The target is a phage protein of the N4 Gp49/phage Sf6 gene 66 family.

Target sequence: MKTLTKTYLENLIEKSEYIRHENSTLTICVLTLKSGFVVTGESACISPENFDAQIGREIAYNNAFEKLWQLEGYRQKALGQP

Starting minibinder sequence: EDIKKELIEKFKDYAAVKGYVFDRITESISGNYYFLYYKSKDDPDKKIALAYDKKTGKVTEWDVDSQ

In silico complex, binder last:
Amino acid sequence: MKTLTKTYLENLIEKSEYIRHENSTLTICVLTLKSGFVVTGESACISPENFDAQIGREIAYNNAFEKLWQLEGYRQKALGQP
Amino acid sequence: EDIKKELIEKFKDYAAVKGYVFDRITESISGNYYFLYYKSKDDPDKKIALAYDKKTGKVTEWDVDSQ
């Protein structure tokens, strides 16, 4: 079983895309993996006056990225069994 | 490491996370922020993140209810 690291998981990502919804604080991060699998994460600033586009993108990215820990952990367990 | 412990302590009584239980702290991908995640005691689907800006010390509050 490979040790899961941030660098290892980052290497699974082919591209990152960000979607902003107009008139809201919603940001959606779309991660397309090298396998073609897609994961998403989202963020929304609670107080609109405190919205920051970079913070919104980075929280959404982090939320999407956190899913990779579970997905890859499951994949290694499931595929490593006969 | 010490900074993460300091931030957790600093924000333990922060008004926006009253009634929430601290979950974890992580560093943003750019390295410019720390994200402190909290989960509601009463609603497992209700989650909040505090975004701490390392450069300015400013904190903002974010809804993170997505799966």

Every structure and outcome here is a prediction, and none comes from measurement.

## Candidate 1: positions 10 and 62

The binder takes Lys10 to Arg and Trp62 to His, and its predicted affinity falls sharply. Trp62, on the binder's fourth strand, lies against target Ser43, Ala44, Cys45, Phe51, Ile55, Gly56 and Ile59, while binder Lys10 makes no lasting contact. The variant cannot be placed reliably, perhaps because a smaller, more polar histidine covers this largely nonpolar patch poorly. The starting design stays.

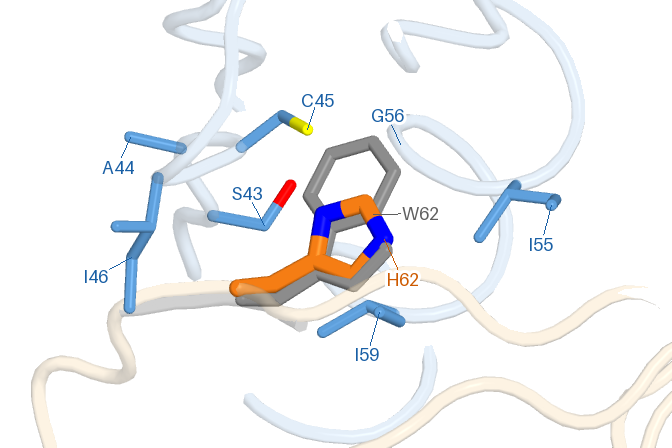
Binder Trp62 to His, with the old side chain gray, the new one orange, and target residues including Ala44, Ile55 and Ile59 blue. Throughout, dashed lines are the polar contacts of just the one model drawn; the text follows the consensus of the predictions, so the two can differ.

## Candidate 2: positions 47 and 60

With Lys47 to Arg and Thr60 to Ser in place, the binder is predicted to outperform the starting design. Arg47 just reaches target Asn63, where lysine had no steady partner. Thr60 rested against target Asn50, whereas serine only grazes Asn50 and Ile55. Binder Tyr33 gains a hydrogen bond to target Gln54, which may help, although binder Ile48 leaves target Ile46. Neither mutation can be credited alone, and both are carried forward.

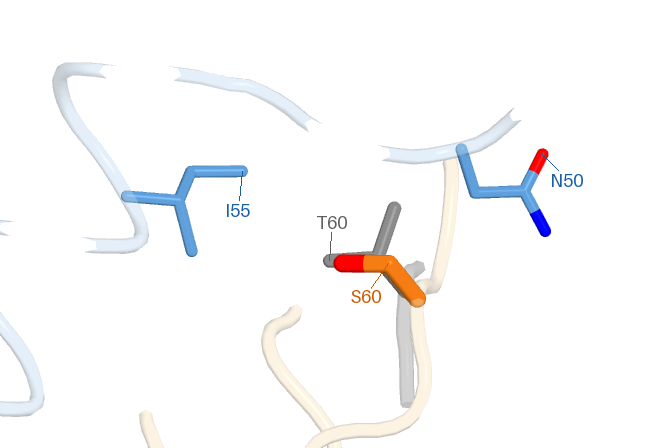
Binder Thr60 to Ser, with target Asn50 and Ile55.

## Candidate 3: positions 33 and 63

Carrying Tyr33 to Met and Asp63 to Asn, the binder is expected to bind worse than the best design so far. Asn63 preserves aspartate's contacts, including the backbone hydrogen bond to target Ala44. Met33 still meets target Ile55 but gives up tyrosine's contacts with Gln54 and Glu58. Binder Ser28 and the Ser30 backbone also lose hydrogen bonds to Glu58, suggesting that the aromatic ring helps seat their loop.

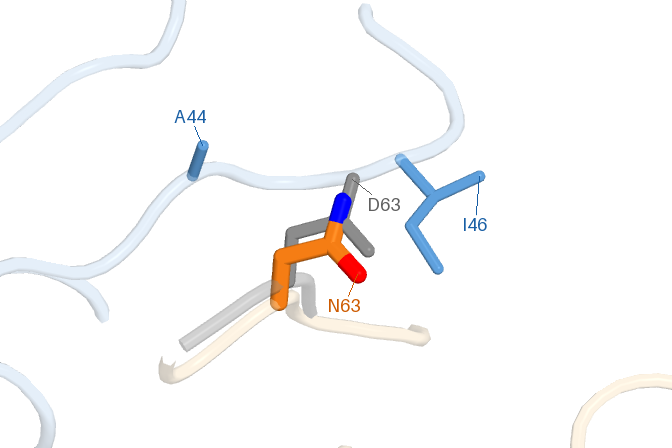
Binder Asp63 to Asn, with target Ala44 and Ile46.

## Candidate 4: positions 29 and 66

In silico, the variant with Ile29 to Pro and Ser66 to Asn improves in affinity over the best design so far. Proline keeps isoleucine's contacts with target Glu58 and Tyr61 but loses a backbone hydrogen bond to Glu58. Its ring may compensate by stiffening the loop. Position 66 has no regular partner before or after, though neighboring Gln67 now bonds to the backbone of target Glu42, and binder Ile48 regains target Ile46. Both mutations are kept.

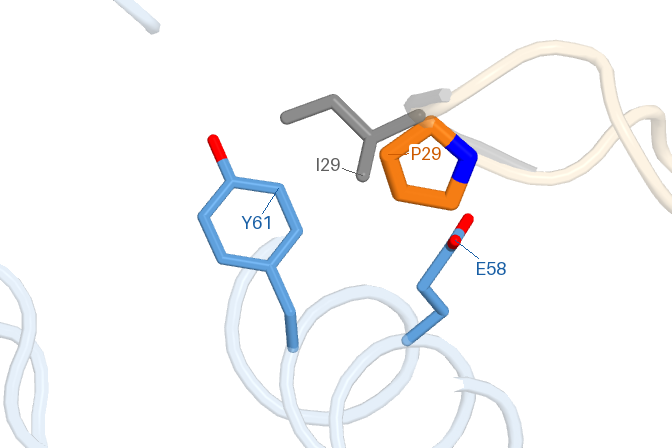
Binder Ile29 to Pro, with target Glu58 and Tyr61.

## Candidate 5: positions 60 and 61

Ser60 to Pro and Glu61 to Asp modify the binder, and its computed affinity drops steeply. Pro60 sits closer against target Asn50, and Asp61 keeps the backbone pairing with target Ile46. Elsewhere, binder Tyr37 and Gln67 lose hydrogen bonds to target Asn63 and Glu42, respectively. Proline and aspartate are both poor strand formers, so strain in the fourth strand is a plausible cause.

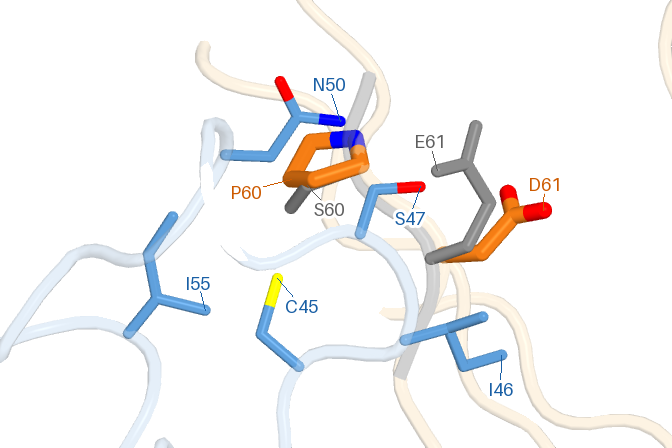
Binder Ser60 to Pro and Glu61 to Asp, with target residues including Ile46 and Asn50.

## Candidate 6: positions 60 and 62

With Ser60 to His and Trp62 to Tyr, the binder is predicted to underperform the best design so far by a wide margin. His60 and Tyr62 form new hydrogen bonds to the target backbone at Asn50 and Asp52, respectively. Tyrosine retains most of tryptophan's neighbors but loses target Phe51. Added polar bonds may be a poor substitute for the larger ring, though histidine could share the blame.

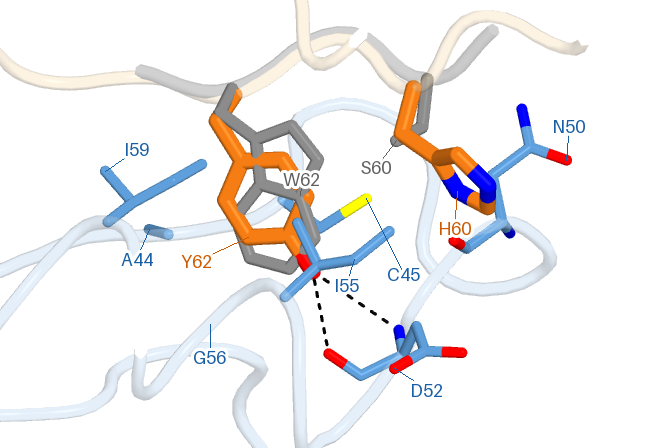
Binder Ser60 to His and Trp62 to Tyr, with target residues including Asn50, Asp52 and Ile55.

## Candidate 7: positions 30 and 67

Carrying Ser30 to Gln and Gln67 to Leu, the binder is modelled to bind far worse than the best design so far. Ser30 held target Glu58 through both backbone and side chain. The longer glutamine bonds to target Gln54 instead, and binder Ser28 and Pro29 lose their hold on Glu58 too. At the tail, leucine cannot reproduce glutamine's hydrogen bond to target Glu42 and only brushes target Lys67. Either loss could matter.

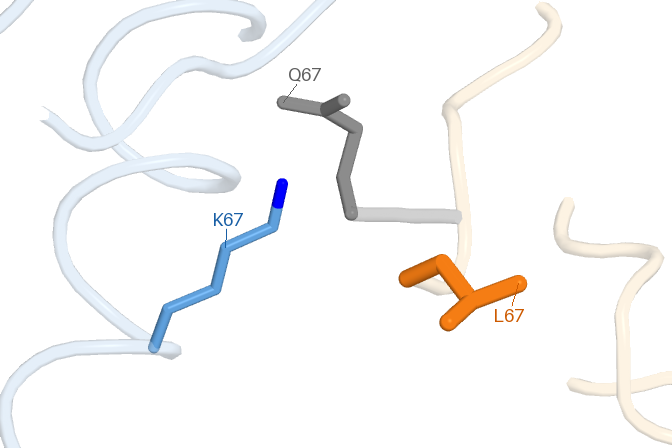
Binder Gln67 to Leu near target Lys67, with the old binder laid onto the new pose.

## Candidate 8: positions 61 and 67

For the variant with Glu61 to Met and Gln67 to Asn, computed affinity declines relative to the best design so far. Met61 maintains the backbone bond and packing with target Ile46. The shorter Asn67 leaves target Glu42 and Asn63 for Lys67. Binder Tyr37 also loses its hydrogen bonds to target Asn62 and Asn63, and a new salt bridge from binder Arg24 to target Glu66 apparently does not make up the difference.

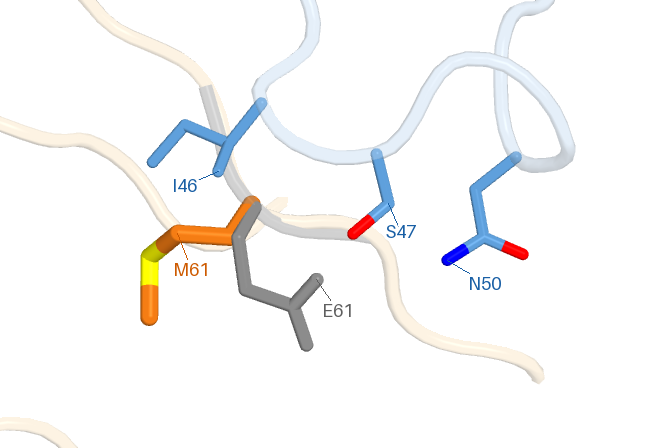
Binder Glu61 to Met, with target Ile46, Ser47 and Asn50.

## Candidate 9: positions 35 and 51

The binder receives Phe35 to Val and Ala51 to Gln, and its predicted affinity falls greatly. Phe35 covered target Glu58 and Ile59, and Ala51 sat against target Ile55. No dependable arrangement emerges for the variant. Valine may be too short to reach the target helix, or glutamine too bulky and polar for a space that held a methyl group.

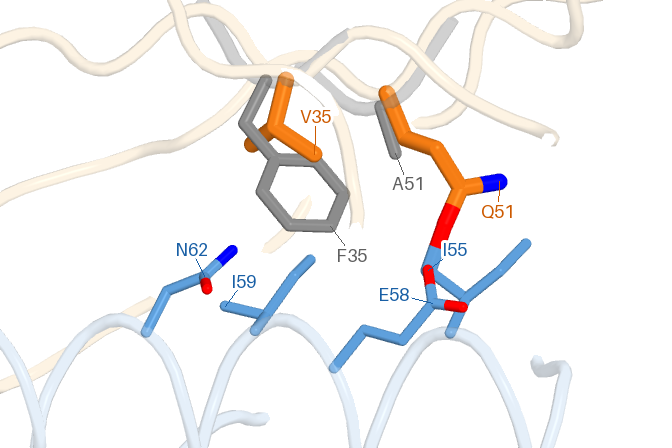
Binder Phe35 to Val and Ala51 to Gln, with target Ile55, Glu58, Ile59 and Asn62.

## Candidate 10: positions 28 and 63

With Ser28 to Thr and Asp63 to Ser in place, the binder is predicted to trail far behind the best design so far. Ser63 keeps the backbone bond to target Ala44 but no longer packs against it. Thr28 touches target Glu58 without serine's hydrogen bond, and binder Pro29 and the Ser30 backbone disengage from that glutamate. Threonine's extra methyl group may upset a closely fitted loop.

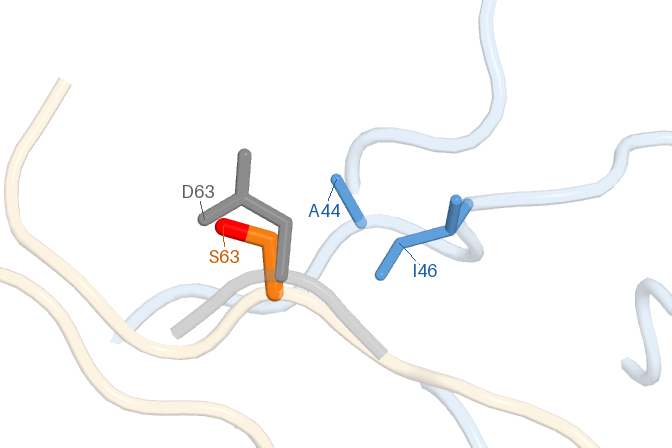
Binder Asp63 to Ser, with target Ala44 and Ile46.

## Candidate 11: positions 26 and 35

Carrying Thr26 to Val and Phe35 to Leu, the binder is expected to bind better than the best design so far. Position 26 only skims target Asn62 either way. Leu35 keeps target Ile59 and exchanges Glu58 for Asn62, while binder Ser28 settles more closely against Glu58. Leucine may fit the helix surface better, and valine may stabilize the first strand, but their effects cannot be separated. Both are carried forward.

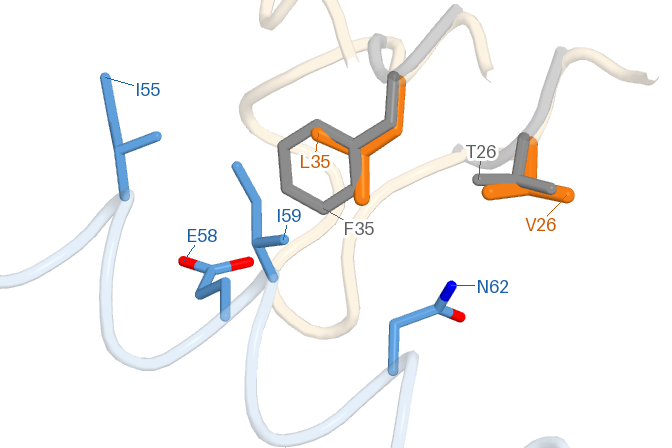
Binder Thr26 to Val and Phe35 to Leu, with target Ile55, Glu58, Ile59 and Asn62.

## Candidate 12: positions 41 and 64

In silico, the variant with Lys41 to Pro and Val64 to Ala loses affinity relative to the best design so far. Position 41 stays off the target, and alanine, like valine, lightly touches target Glu42, Ile59 and Asn63. Binder Arg47 even gains a hydrogen bond to target Asn63 and a salt bridge to Glu66. The contacts do not explain the decline.

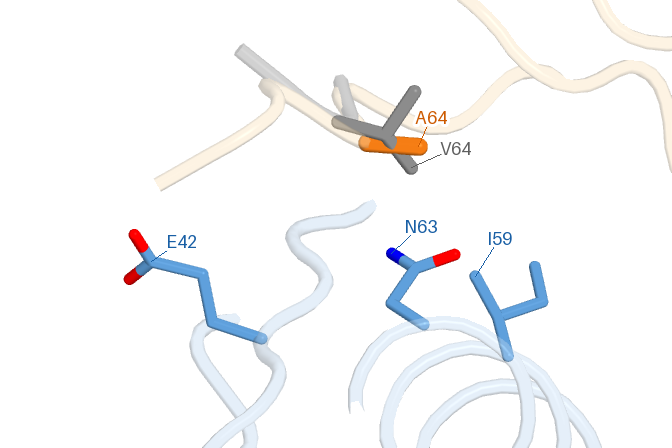
Binder Val64 to Ala, with target Glu42, Ile59 and Asn63.

## Candidate 13: positions 1 and 64

Glu1 to Gln and Val64 to Ala alter the binder, and its modelled affinity falls. Position 1 has no stable target contact in either form. Ala64 loses the faint contact with target Glu42, and binder Arg47 makes the same gains as in candidate 12. Since both candidates share Val64 to Ala, it is the likelier cause, and valine's bulk may matter more than its light contacts suggest.

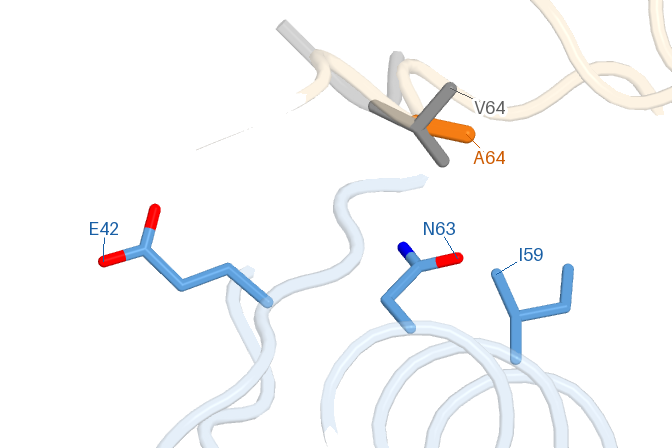
Binder Val64 to Ala, beside target Glu42, Ile59 and Asn63.

## Candidate 14: positions 6 and 65

With Glu6 to Lys and Asp65 to Thr, the binder is predicted to roughly match the best design so far. Position 6 lies in the binder's helix and position 65 in its tail, and neither engages the target consistently before or after. That probably explains why the charge changes are tolerated. Neither mutation is adopted.

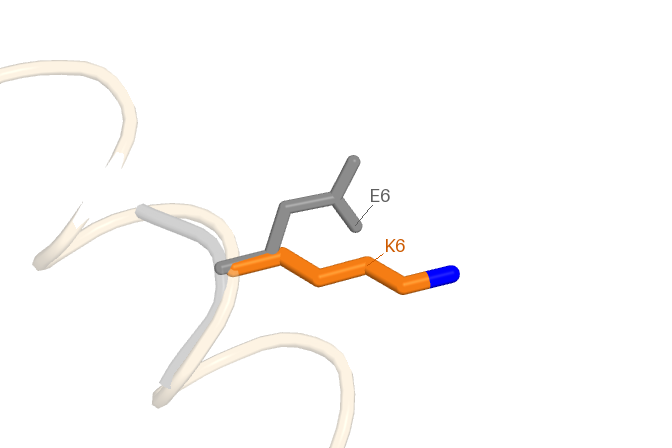
Binder Glu6 to Lys, with no target residue near enough to draw.

## Candidate 15: positions 33 and 62

Carrying Tyr33 to Arg and Trp62 to Ile, the binder is expected to bind much worse than the best design so far. Both aromatic rings lay against target Ile55, with tyrosine also covering Gln54 and Glu58. The variant's placement is uncertain. Isoleucine probably cannot span the target's strand and helix as tryptophan does, and arginine puts a flexible, charged chain where a ring was seated.

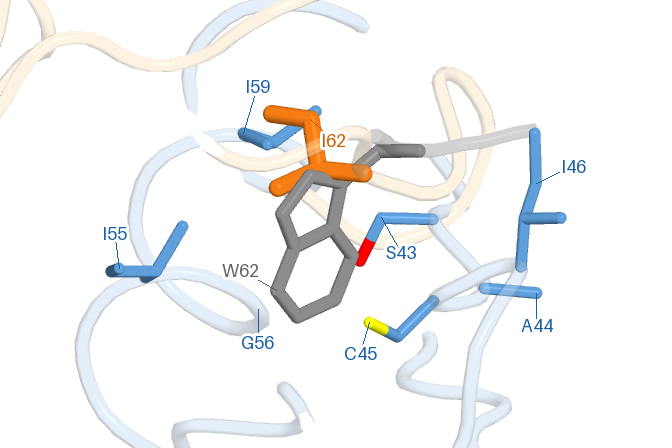
Binder Trp62 to Ile, with the variant laid onto the earlier design's pose among target residues including Ala44, Ile55 and Ile59.

## Candidate 16: positions 35 and 37

For the variant with Leu35 to Ala and Tyr37 to Thr, computed affinity sinks far below that of the best design so far. From the binder's second strand, Leu35 met target Ile59 and Asn62, while Tyr37 hydrogen-bonded to Asn62 and Asn63. Neither replacement holds a target contact, which suggests that both are too short to reach the helix.

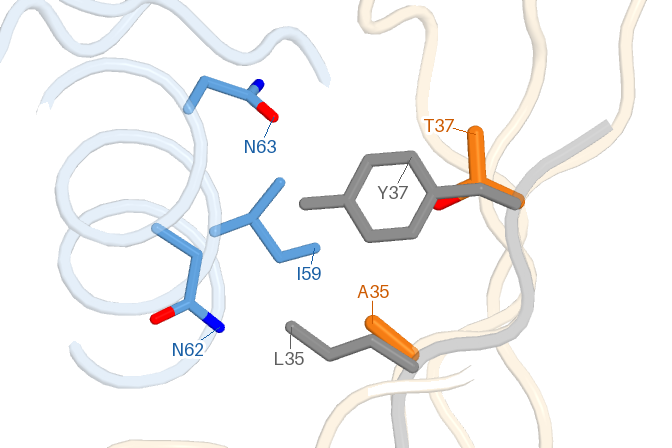
Binder Leu35 to Ala and Tyr37 to Thr, with target Ile59, Asn62 and Asn63.

## Candidate 17: positions 26 and 28

The binder takes Val26 to Ile and Ser28 to Glu, and its predicted affinity drops heavily. Ile26 grazes target Asn62 much as valine did. Glu28, however, replaces a hydrogen bond to target Glu58 with a nearby negative charge. Repulsion is the likely problem, consistent with binder Pro29 leaving target Glu58 and Tyr61 and binder Ser30 losing its backbone bond.

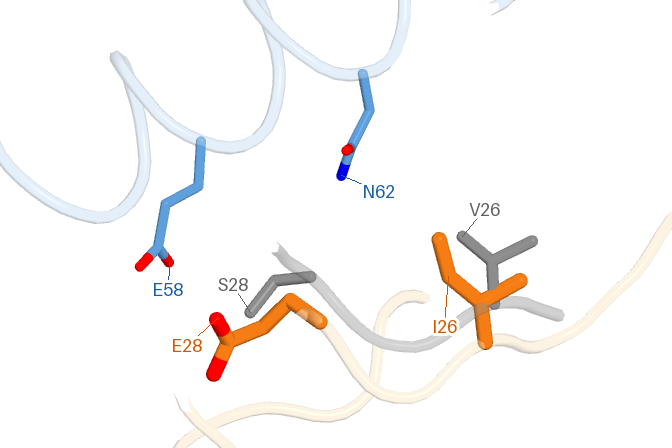
Binder Val26 to Ile and Ser28 to Glu, with target Glu58 and Asn62.

## Candidate 18: positions 30 and 35

With Ser30 to Gln and Leu35 to Pro in place, the binder is predicted to greatly underperform the best design so far. The variant yields no trustworthy complex. Glutamine removes the short hydroxyl side chain that bonded to target Glu58. Proline may disrupt the second strand, since it lacks a backbone amide hydrogen, besides giving up leucine's reach to target Ile59 and Asn62.

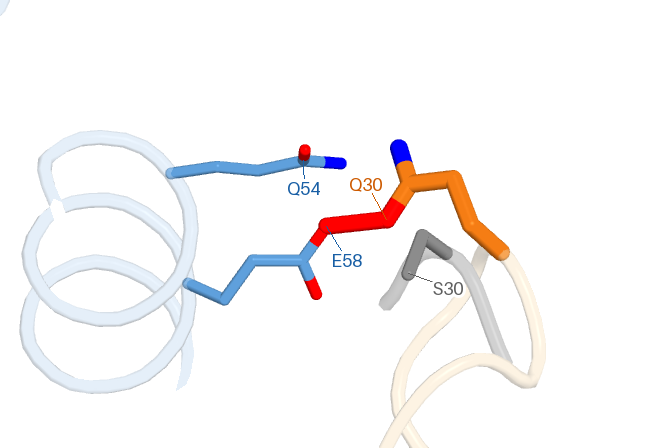
Binder Ser30 to Gln, with target Gln54 and Glu58.

## Candidate 19: positions 30 and 62

Carrying Ser30 to Tyr and Trp62 to Phe, the binder is modelled to bind far worse than the best design so far. Its position on the target is unresolved. Tyrosine is probably too large to take over serine's bonds to target Glu58, and phenylalanine offers less surface than tryptophan to the patch around target Cys45 and Ile55.

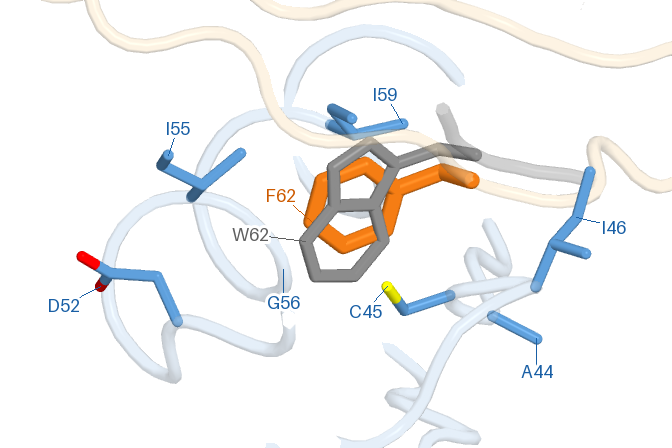
Binder Trp62 to Phe, with target residues including Cys45, Ile55 and Ile59.

## The final design and what the target wants

Candidate 11 is the best overall, with a confidently modelled interface and far better predicted binding than the start. It carries Thr26 to Val, Ile29 to Pro, Phe35 to Leu, Lys47 to Arg, Thr60 to Ser and Ser66 to Asn.

Final sequence: EDIKKELIEKFKDYAAVKGYVFDRIVESPSGNYYLLYYKSKDDPDKRIALAYDKKTGKVSEWDVDNQ

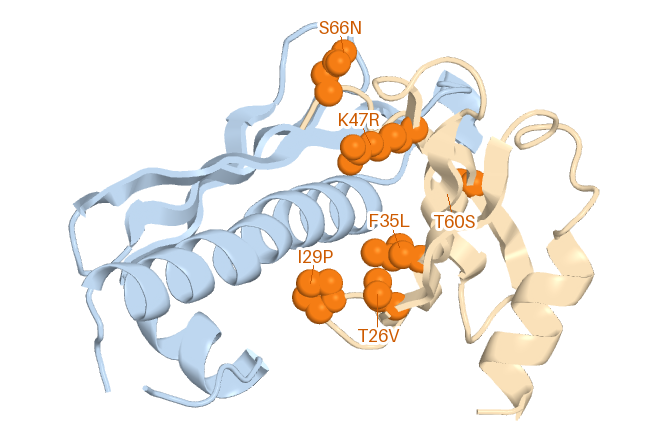
The final complex, with the target pale blue, the binder pale orange, and side chains that differ from the start as orange spheres.

Because the mutations come in pairs, preferences at single positions are inferences. The predictions favor tryptophan at binder position 62, bridging the target's Ser43 to Cys45 strand and its helix at Ile55 and Ile59. Every candidate with histidine, tyrosine, isoleucine or phenylalanine there fares far worse. On either side, binder Glu61 and Asp63 pair through their backbones with target Ile46 and Ala44, although keeping those bonds is not sufficient.

Around target Glu58, the predictions favor small hydrogen-bond donors, binder Ser28 and Ser30, with Pro29 between them. Along the same helix they favor an aromatic Tyr33, a small Ala51 against target Ile55, a hydrophobic Leu35 against Ile59, and a Tyr37 long enough to bond to Asn62 and Asn63. At the edge, binder Gln67 bonds to target Glu42, and binder Val64 appears worth keeping. Salt bridges to target Glu66 also arise in weaker candidates, so they are a poor guide alone.

The predictions argue against a smaller ring at binder position 62, added bulk at 28 or 30, negative charge beside target Glu58, short side chains at 35 and 37, and proline in the strands that face the target.